# Reading a minibinder's interface with a TonB family protein

The target is a TonB family protein from Rhizobacter sp. SG703.

Target sequence: MHLKSEIACFCLLFIVWTVDAQAQAPNCPNLQAAVDSVAFPEEAIQLGIGEGNAVVAFTVRADGEVVDKQVKSATHPVFGDAALSVVSRLRCDRRSTSLQTQLPVNFKFGDPLSLALFEQTGCKGAAQQLLGFPREAIQLGLTRGETVIEFRVDADGRPTEVVILASTHEVFSKVARGFVERLNCKPTVNRMRIPFGFRLE

Starting binder: MRRAIVEFAVVKRFPESMTREEIEEKARKVFRENKKEAKKKGIEVEVDGRVYNVPGRGKFLSLYFRLESDDPDFKFNVPFDP

The two are predicted to dock like this:
Amino acid sequence: MHLKSEIACFCLLFIVWTVDAQAQAPNCPNLQAAVDSVAFPEEAIQLGIGEGNAVVAFTVRADGEVVDKQVKSATHPVFGDAALSVVSRLRCDRRSTSLQTQLPVNFKFGDPLSLALFEQTGCKGAAQQLLGFPREAIQLGLTRGETVIEFRVDADGRPTEVVILASTHEVFSKVARGFVERLNCKPTVNRMRIPFGFRLE
Amino acid sequence: MRRAIVEFAVVKRFPESMTREEIEEKARKVFRENKKEAKKKGIEVEVDGRVYNVPGRGKFLSLYFRLESDDPDFKFNVPFDP
Repeated sequence: MHLKSEIACFCLLFIVWTVDAQAQAPNCPNLQAAVDSVAFPEEAIQLGIGEGNAVVAFTVRADGEVVDKQVKSATHPVFGDAALSVVSRLRCDRRSTSLQTQLPVNFKFGDPLSLALFEQTGCKGAAQQLLGFPREAIQLGLTRGETVIEFRVDADGRPTEVVILASTHEVFSKVARGFVERLNCKPTVNRMRIPFGFRLE
Repeated sequence: MRRAIVEFAVVKRFPESMTREEIEEKARKVFRENKKEAKKKGIEVEVDGRVYNVPGRGKFLSLYFRLESDDPDFKFNVPFDP
């Protein structure tokens, strides 16, 4: 089982949250925690924007305080605002001199931290669920798809108010909706979100 | 021959007082259950669990599922409640 070490490598998080080696990197021991504390912007989800990035410039003073934060670039303003929140949470080591640096932040909807705002309760699939690559997608020449389903759970544990938040093509959201609609879940008042990826390789 | 791959992720919150080791064991249980069910259907499965500590909100277990098959029409019942 590879869960301990390979999961600890955080393949998705390391790719999304690596500090740009081109900028001199400050020692901020809580960098991972700061990154982990900021969710994918809900406004981007509502706009159908499934990924983005921003670069925030800032100064680490000799006492370790982070100041002079500026968004240098962002693919959309909501990602700039989210990236500022990451930098605002940094706690950096003391230095002999101040350091001007920058942090690139990448956002991809469906990463585990974005889903933390929409905690899922225990759900089980029925034996007849269709969770495969859609034949219709093959006929259309599509080899990749992504979709995100949001839903609520009623008192009987049945998914309700099923919404397609984002999808690269309807053939994938049809499969994902069908999977979600056949779940049996513990009742909850929370909204739930499940991201799906489909690939032929 | 192409392989069909389906991926999805789910997240469950745990009390901050629960240890990482306890939460990781829950993730291993999910993997074992999925591996057992996938073997019955000839489907390859991986379940990657990651524990995040979010101050003021708790610890979160993210489970990332990857299902693979040479049959794109594969069907699988996914037990994913840790």

Every structure and binding outcome here is a computed prediction, with no affinity measurement behind it.

## 1. V47I, R50M and F74N

Binder Arg50 hydrogen-bonds to target Phe10's backbone and rests against Leu13. Loop residue Phe74 lies on target Leu131 and Gly132, while Val47 has no steady partner. What do these swaps do?

Result: They are predicted to diminish binding sharply, and no reliable pose emerges. Losing arginine's hydrogen bond or the aromatic ring could be responsible.

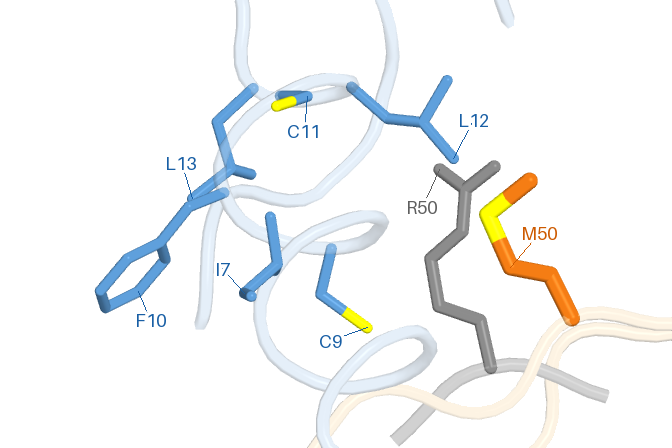
R50M near target Phe10 and Leu13, with the old side chain gray, the new one orange and target residues blue. Each close-up shows one of several predicted models, with close polar atoms joined by dashes; some don't hold up in repeat predictions, and the text doesn't count them.

## 2. D48I, R50I and D81A

Binder Asp48 grazes target Leu3, Arg50 bonds to target Phe10, and Asp81 touches target Gly122. How does trading three charges for nonpolar groups fare?

Result: The trade is computed to be strongly unfavorable, with the pose uncertain. Both designs so far remove Arg50, but neither isolates it.

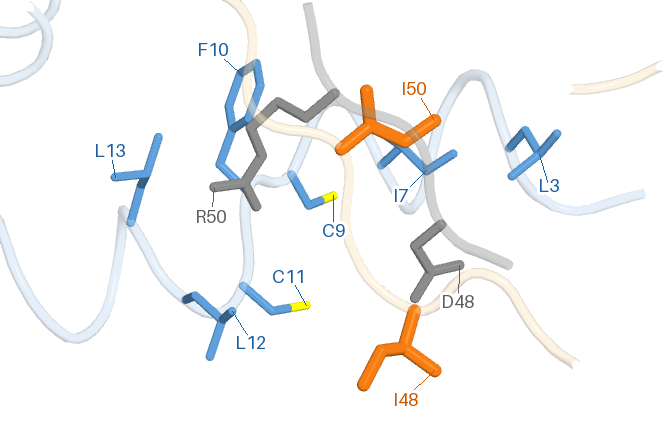
R50I and D48I, laid onto the earlier pose, near target Leu3, Phe10 and Leu13.

## 3. R3Q, A9K and A27V

On the binder's first strand, Arg3 and Ala9 pair through their backbones with target Glu201 and Pro195. Helical Ala27 brushes target Leu3. Do these side chains matter?

Result: The swaps are predicted to diminish binding, leaving no dependable pose. Lysine may be too long for position 9, though that is conjecture.

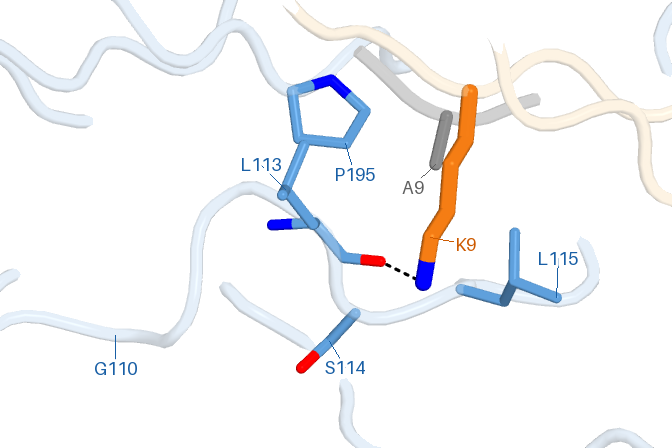
A9K near target Leu115 and Pro195.

## 4. R2Y, R3A and R13D

Binder Arg2 leans on target Leu200, Arg3 pairs with target Glu201, and Arg13 forms a salt bridge with target Glu119. What follows from replacing all three?

Result: Predicted binding diminishes greatly, and the binder cannot be placed reliably. Aspartate facing Glu119 could turn attraction into repulsion.

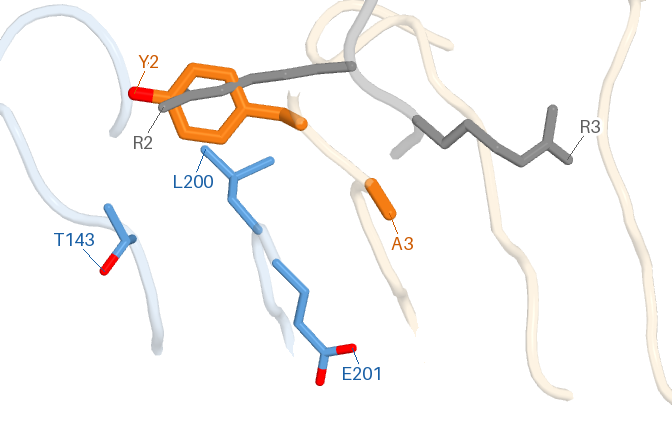
R3A and R2Y near target Leu200 and Glu201.

## 5. V10M

Binder Val10, on the first strand, sits against target Ile194. How does a longer, unbranched side chain do here?

Result: Methionine is predicted to boost binding, and this design becomes the running best. It keeps the Ile194 contact, and its flexible chain probably fits this hydrophobic spot more fully.

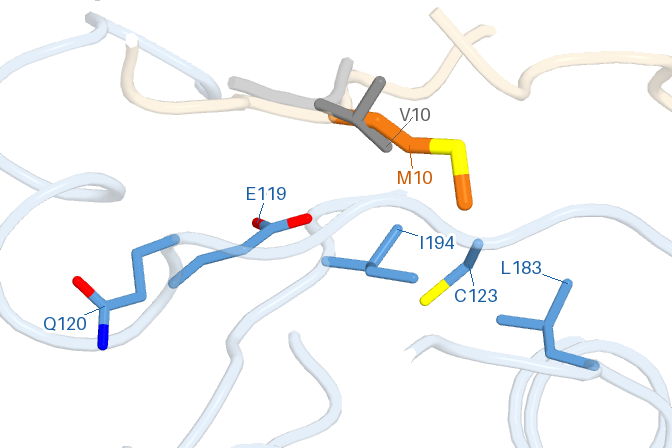
V10M near target Cys123, Leu183 and Ile194.

## 6. A9P, V11S and N77L

Binder Ala9 pairs with target Pro195, Val11 contacts target Leu115, and Asn77 skims the target around Ala127. What happens when all three change?

Result: The combination is computed to be highly unfavorable, with no trustworthy pose. Proline lacks a backbone NH, so it may disrupt strand pairing.

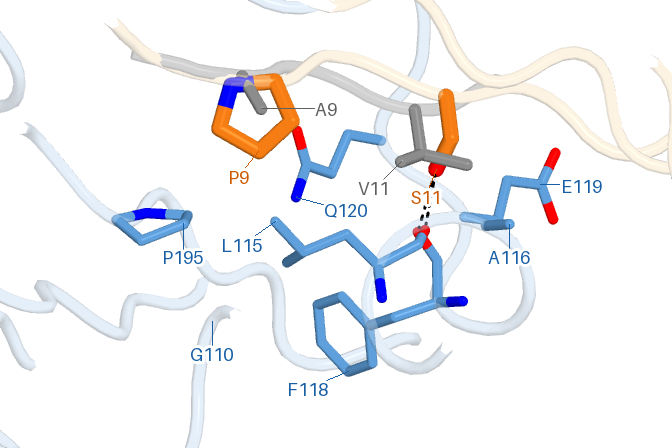
V11S and A9P near target Leu115 and Pro195.

## 7. V6I, E7R and L67A

Binder Val6 nestles against target Leu131, Gly132 and Phe198, and Leu67 also touches Leu131. Binder Glu7 pairs with target Gly197 and forms a salt bridge with Arg199. Which way do these swaps push?

Result: They are predicted to diminish binding steeply, and the pose is unresolved. Setting arginine against arginine is one plausible cause, and altered hydrophobic packing is another.

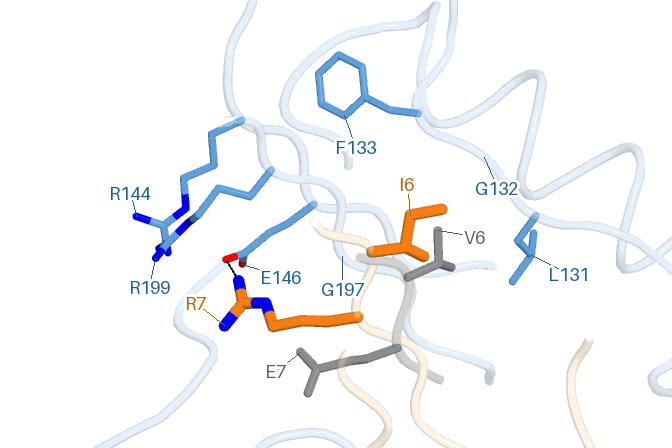
E7R and V6I near target Leu131, Gly197 and Arg199.

## 8. A9Q, K12D and R66N

Binder Ala9 lies on target Pro195, while Lys12 and Arg66 sit near like charges, target Lys186 and Arg199. What is the net effect?

Result: It is computed to be unfavorable. Gln9 keeps the pairing and Asp12 bonds to target Gly122's backbone, but the pose shifts and contacts with target Leu115 and Ala116 vanish. Those losses may outweigh any relief from repulsion.

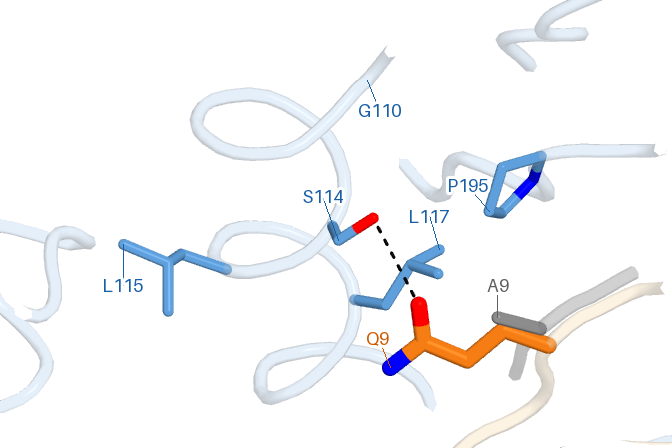
A9Q near target Leu115 and Pro195.

## 9. F8I

Binder Phe8 reaches from the first strand to target Leu131, Phe179, Ile194 and Phe196. Can isoleucine stand in?

Result: This single swap is predicted to diminish binding drastically. Ile8 retains three partners but loses Leu131, as does binder Leu67. The broad ring probably fills this hydrophobic pocket in a way isoleucine cannot.

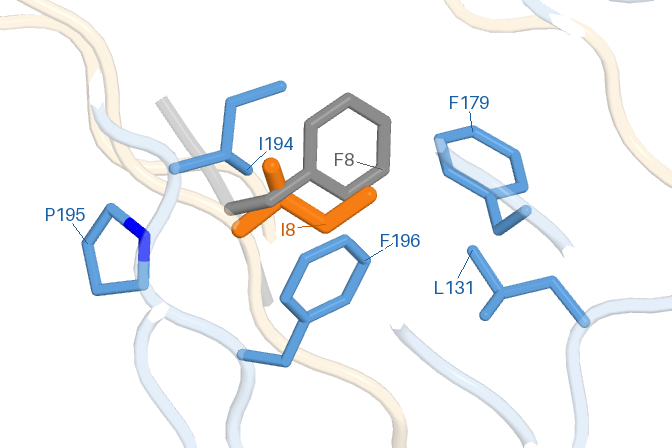
F8I among target Leu131, Phe179, Ile194 and Phe196.

## 10. K12F, Y64H and P79F

Binder Lys12 is near target Lys186, Tyr64 grazes target Phe109, Asp111 and Pro112, and loop residue Pro79 has no steady partner. How do three new aromatic side chains fare?

Result: They are computed to be favorable, and all join the running best. The pose shifts, with Phe12 brushing target Gly122 and Cys123 and the other two making no lasting contact. Removing lysine's charge may help, but the contacts explain little.

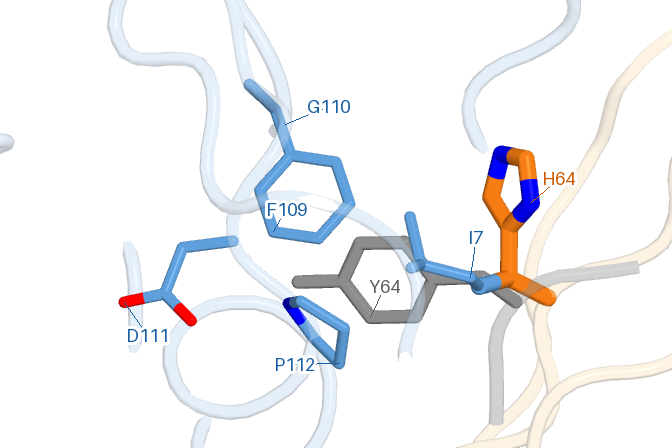
Y64H near target Phe109, Asp111 and Pro112.

## 11. D48E

Binder Asp48, on the second strand, now has no steady target contact. Does one extra methylene matter?

Result: The swap is predicted to diminish binding. Glu48 has no partner either, and binder Phe80 even gains target Phe179, so the contacts offer no explanation.

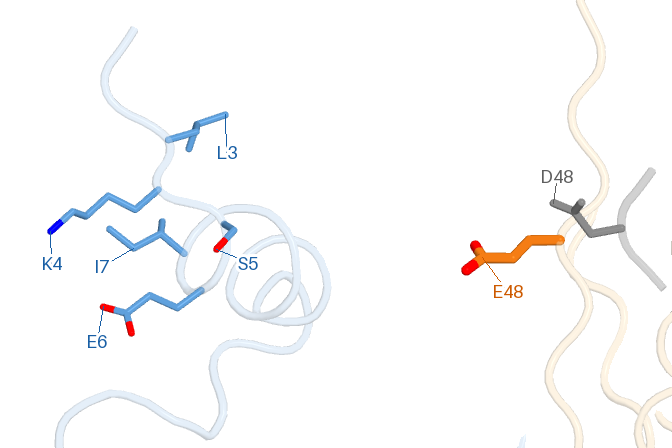
D48E near target Leu3 and Lys4.

## 12. V11A, E24L and F80L

Binder Val11 only grazes target Leu115 and Gly122, loop residue Phe80 rests on target Gln129 and Leu183, and helical Glu24 has no steady partner. What do these swaps bring?

Result: Together they are predicted to boost binding and are carried into the running best. In a shifted pose, Ala11 meets target Leu115 and pairs with Gln120, Leu80 touches target Cys123, and binder Tyr52 bonds to target Pro112's backbone. Leu24 stays out of contact. Smaller side chains may let the binder settle closer.

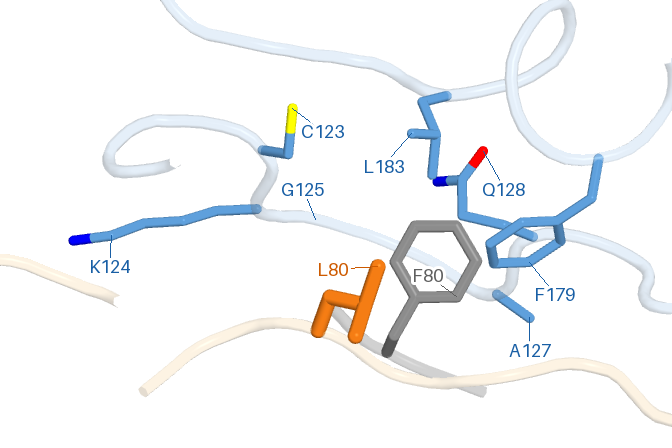
F80L near target Cys123, Phe179 and Leu183.

## 13. M10I, H64Y and N77D

Binder Met10 now spans target Gln120, Cys123 and Ile194. His64 has no steady partner, and Asn77 touches target Ala127. How does this trio compare?

Result: It is computed to be unfavorable. Ile10 keeps only Ile194, Tyr64 brushes target Gly110, and Asp77 stays on Ala127. As with valine earlier, branched isoleucine may lack methionine's reach.

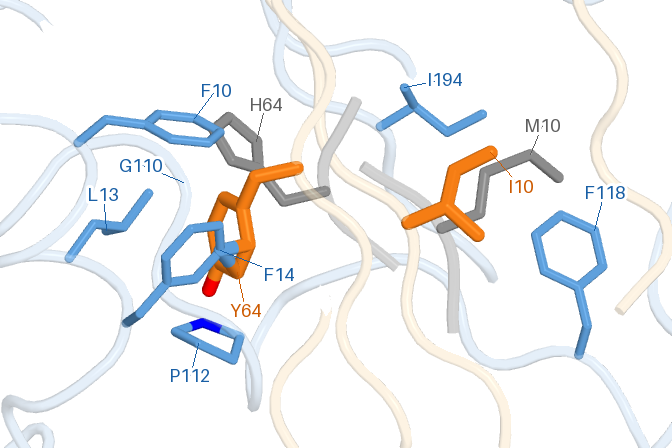
M10I and H64Y near target Gly110, Pro112 and Ile194.

## 14. Y52Q, R57H and F76Y

Binder Tyr52 bonds to target Pro112 and covers Ala116, Arg57 touches target Leu117, and Phe76 pairs with target Leu130. What changes?

Result: Predicted binding diminishes as the pose shifts. Gln52 touches target Leu113 instead, His57 keeps Leu117, and Tyr76 pairs with target Gln129. Losing tyrosine's grip on the helix or slipping the strand pairing could each be costly.

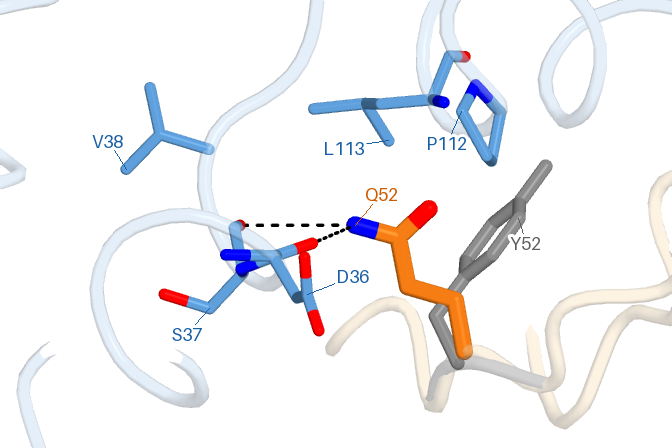
Y52Q, with the old binder laid onto the new pose, near target Pro112 and Leu113.

## 15. R3W

Binder Arg3 pairs through its backbone with target Glu201. Does tryptophan suit this end of the strand?

Result: The swap is computed to be unfavorable. The pairing survives, but binder Arg2 loses Glu201 and Tyr52 loses its hold on the target helix. A positive charge may suit this acidic chain end better.

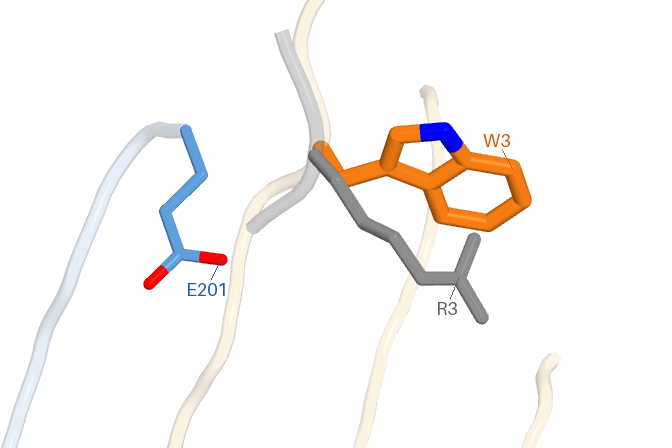
R3W beside target Glu201.

## 16. I5E, F60Y and P72W

Binder Ile5 pairs with target Arg199 and also touches Glu201, and Phe60 covers target Ala116. Loop residue Pro72 pairs with target Phe133 and touches Ile138. How does the interface respond?

Result: These swaps are predicted to diminish binding. Tyr60 keeps Ala116 and Trp72 adds target Arg135 and Leu200, but Glu5 puts a negative charge beside Glu201, and Tyr52's helix contacts disappear. Either drawback could offset the added packing.

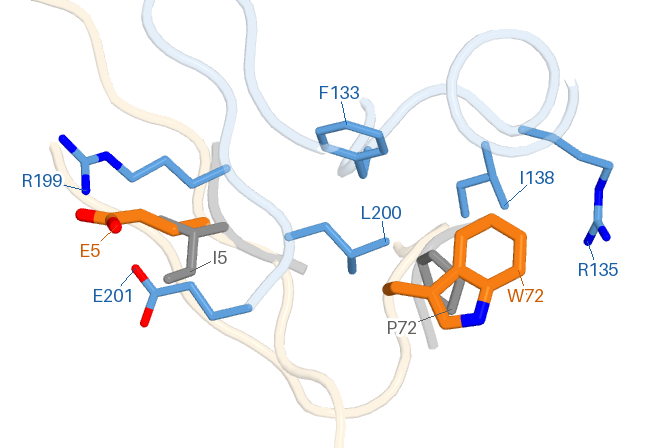
P72W and I5E near target Arg135, Ile138, Arg199 and Glu201.

## 17. V6R, A9F and H64L

Binder Val6 now contacts target Leu130, Gly132 and Phe198, Ala9 pairs with target Pro195, and His64 has no steady partner. What does added bulk along the first strand do?

Result: The design is computed to be unfavorable. Arg6 bonds to the target backbone from Leu130 to Gly132, Phe9 adds target Gly110 and Pro112, and Leu64 reaches target Leu3. Yet the pose shifts and Tyr52 loses its helix contacts, which suggests crowding.

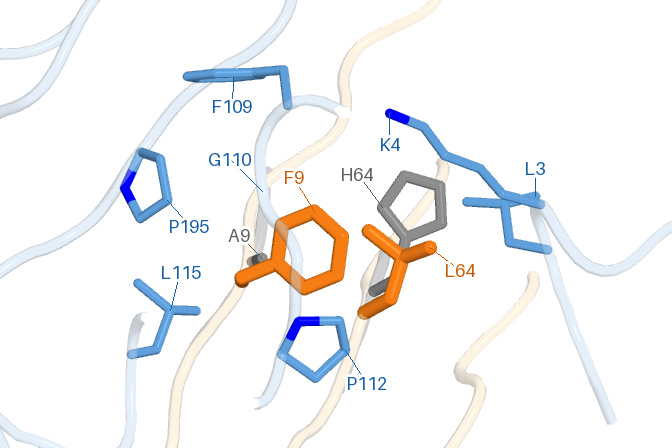
A9F and H64L near target Leu3, Pro112 and Pro195.

## 18. I5Y

Binder Ile5 lies across target Arg199 and Glu201. How does an aromatic ring compare?

Result: Predicted binding is essentially unchanged, and the running best keeps isoleucine. Tyr5 preserves both contacts and the backbone pairing, so this position seems to have room for a larger uncharged group.

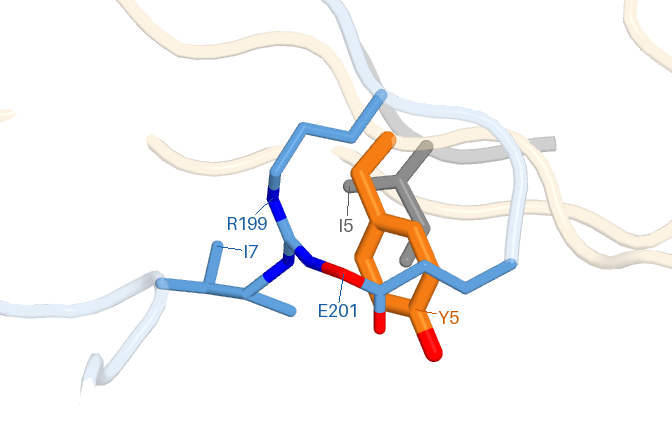
I5Y beside target Arg199 and Glu201.

## What the target wants

Design 12 is the overall best, carrying V10M, V11A, K12F, E24L, Y64H, P79F and F80L. Its modelled interface is confident, and it is predicted to bind far better than the start.

Final binder: MRRAIVEFAMAFRFPESMTREEILEKARKVFRENKKEAKKKGIEVEVDGRVYNVPGRGKFLSLHFRLESDDPDFKFNVFLDP

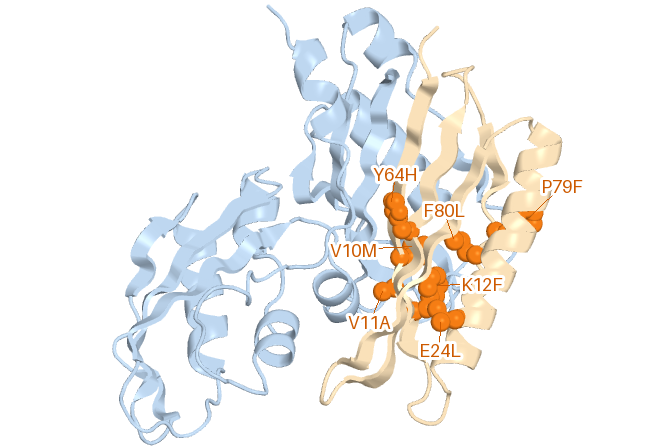
The final complex, with the target pale blue, the binder pale orange and side chains that differ from the start as orange spheres.

The predictions favor a binder whose first strand pairs with target Pro195 through Glu201 and whose fourth strand pairs around target Gln128 and Leu130. Single swaps give the clearest guidance for the binder. Keep the aromatic ring at 8 against target Phe179, Ile194 and Phe196, flexible methionine at 10, arginine at 3 and aspartate at 48. Position 5 accepts isoleucine or tyrosine.

Combined swaps point more tentatively to small side chains at binder positions 6, 9 and 11, and to Tyr52 against target Pro112 and Ala116. They argue against proline in the pairing strand, bulk that displaces the binder, and like charges facing target Glu119, Arg199 or Glu201.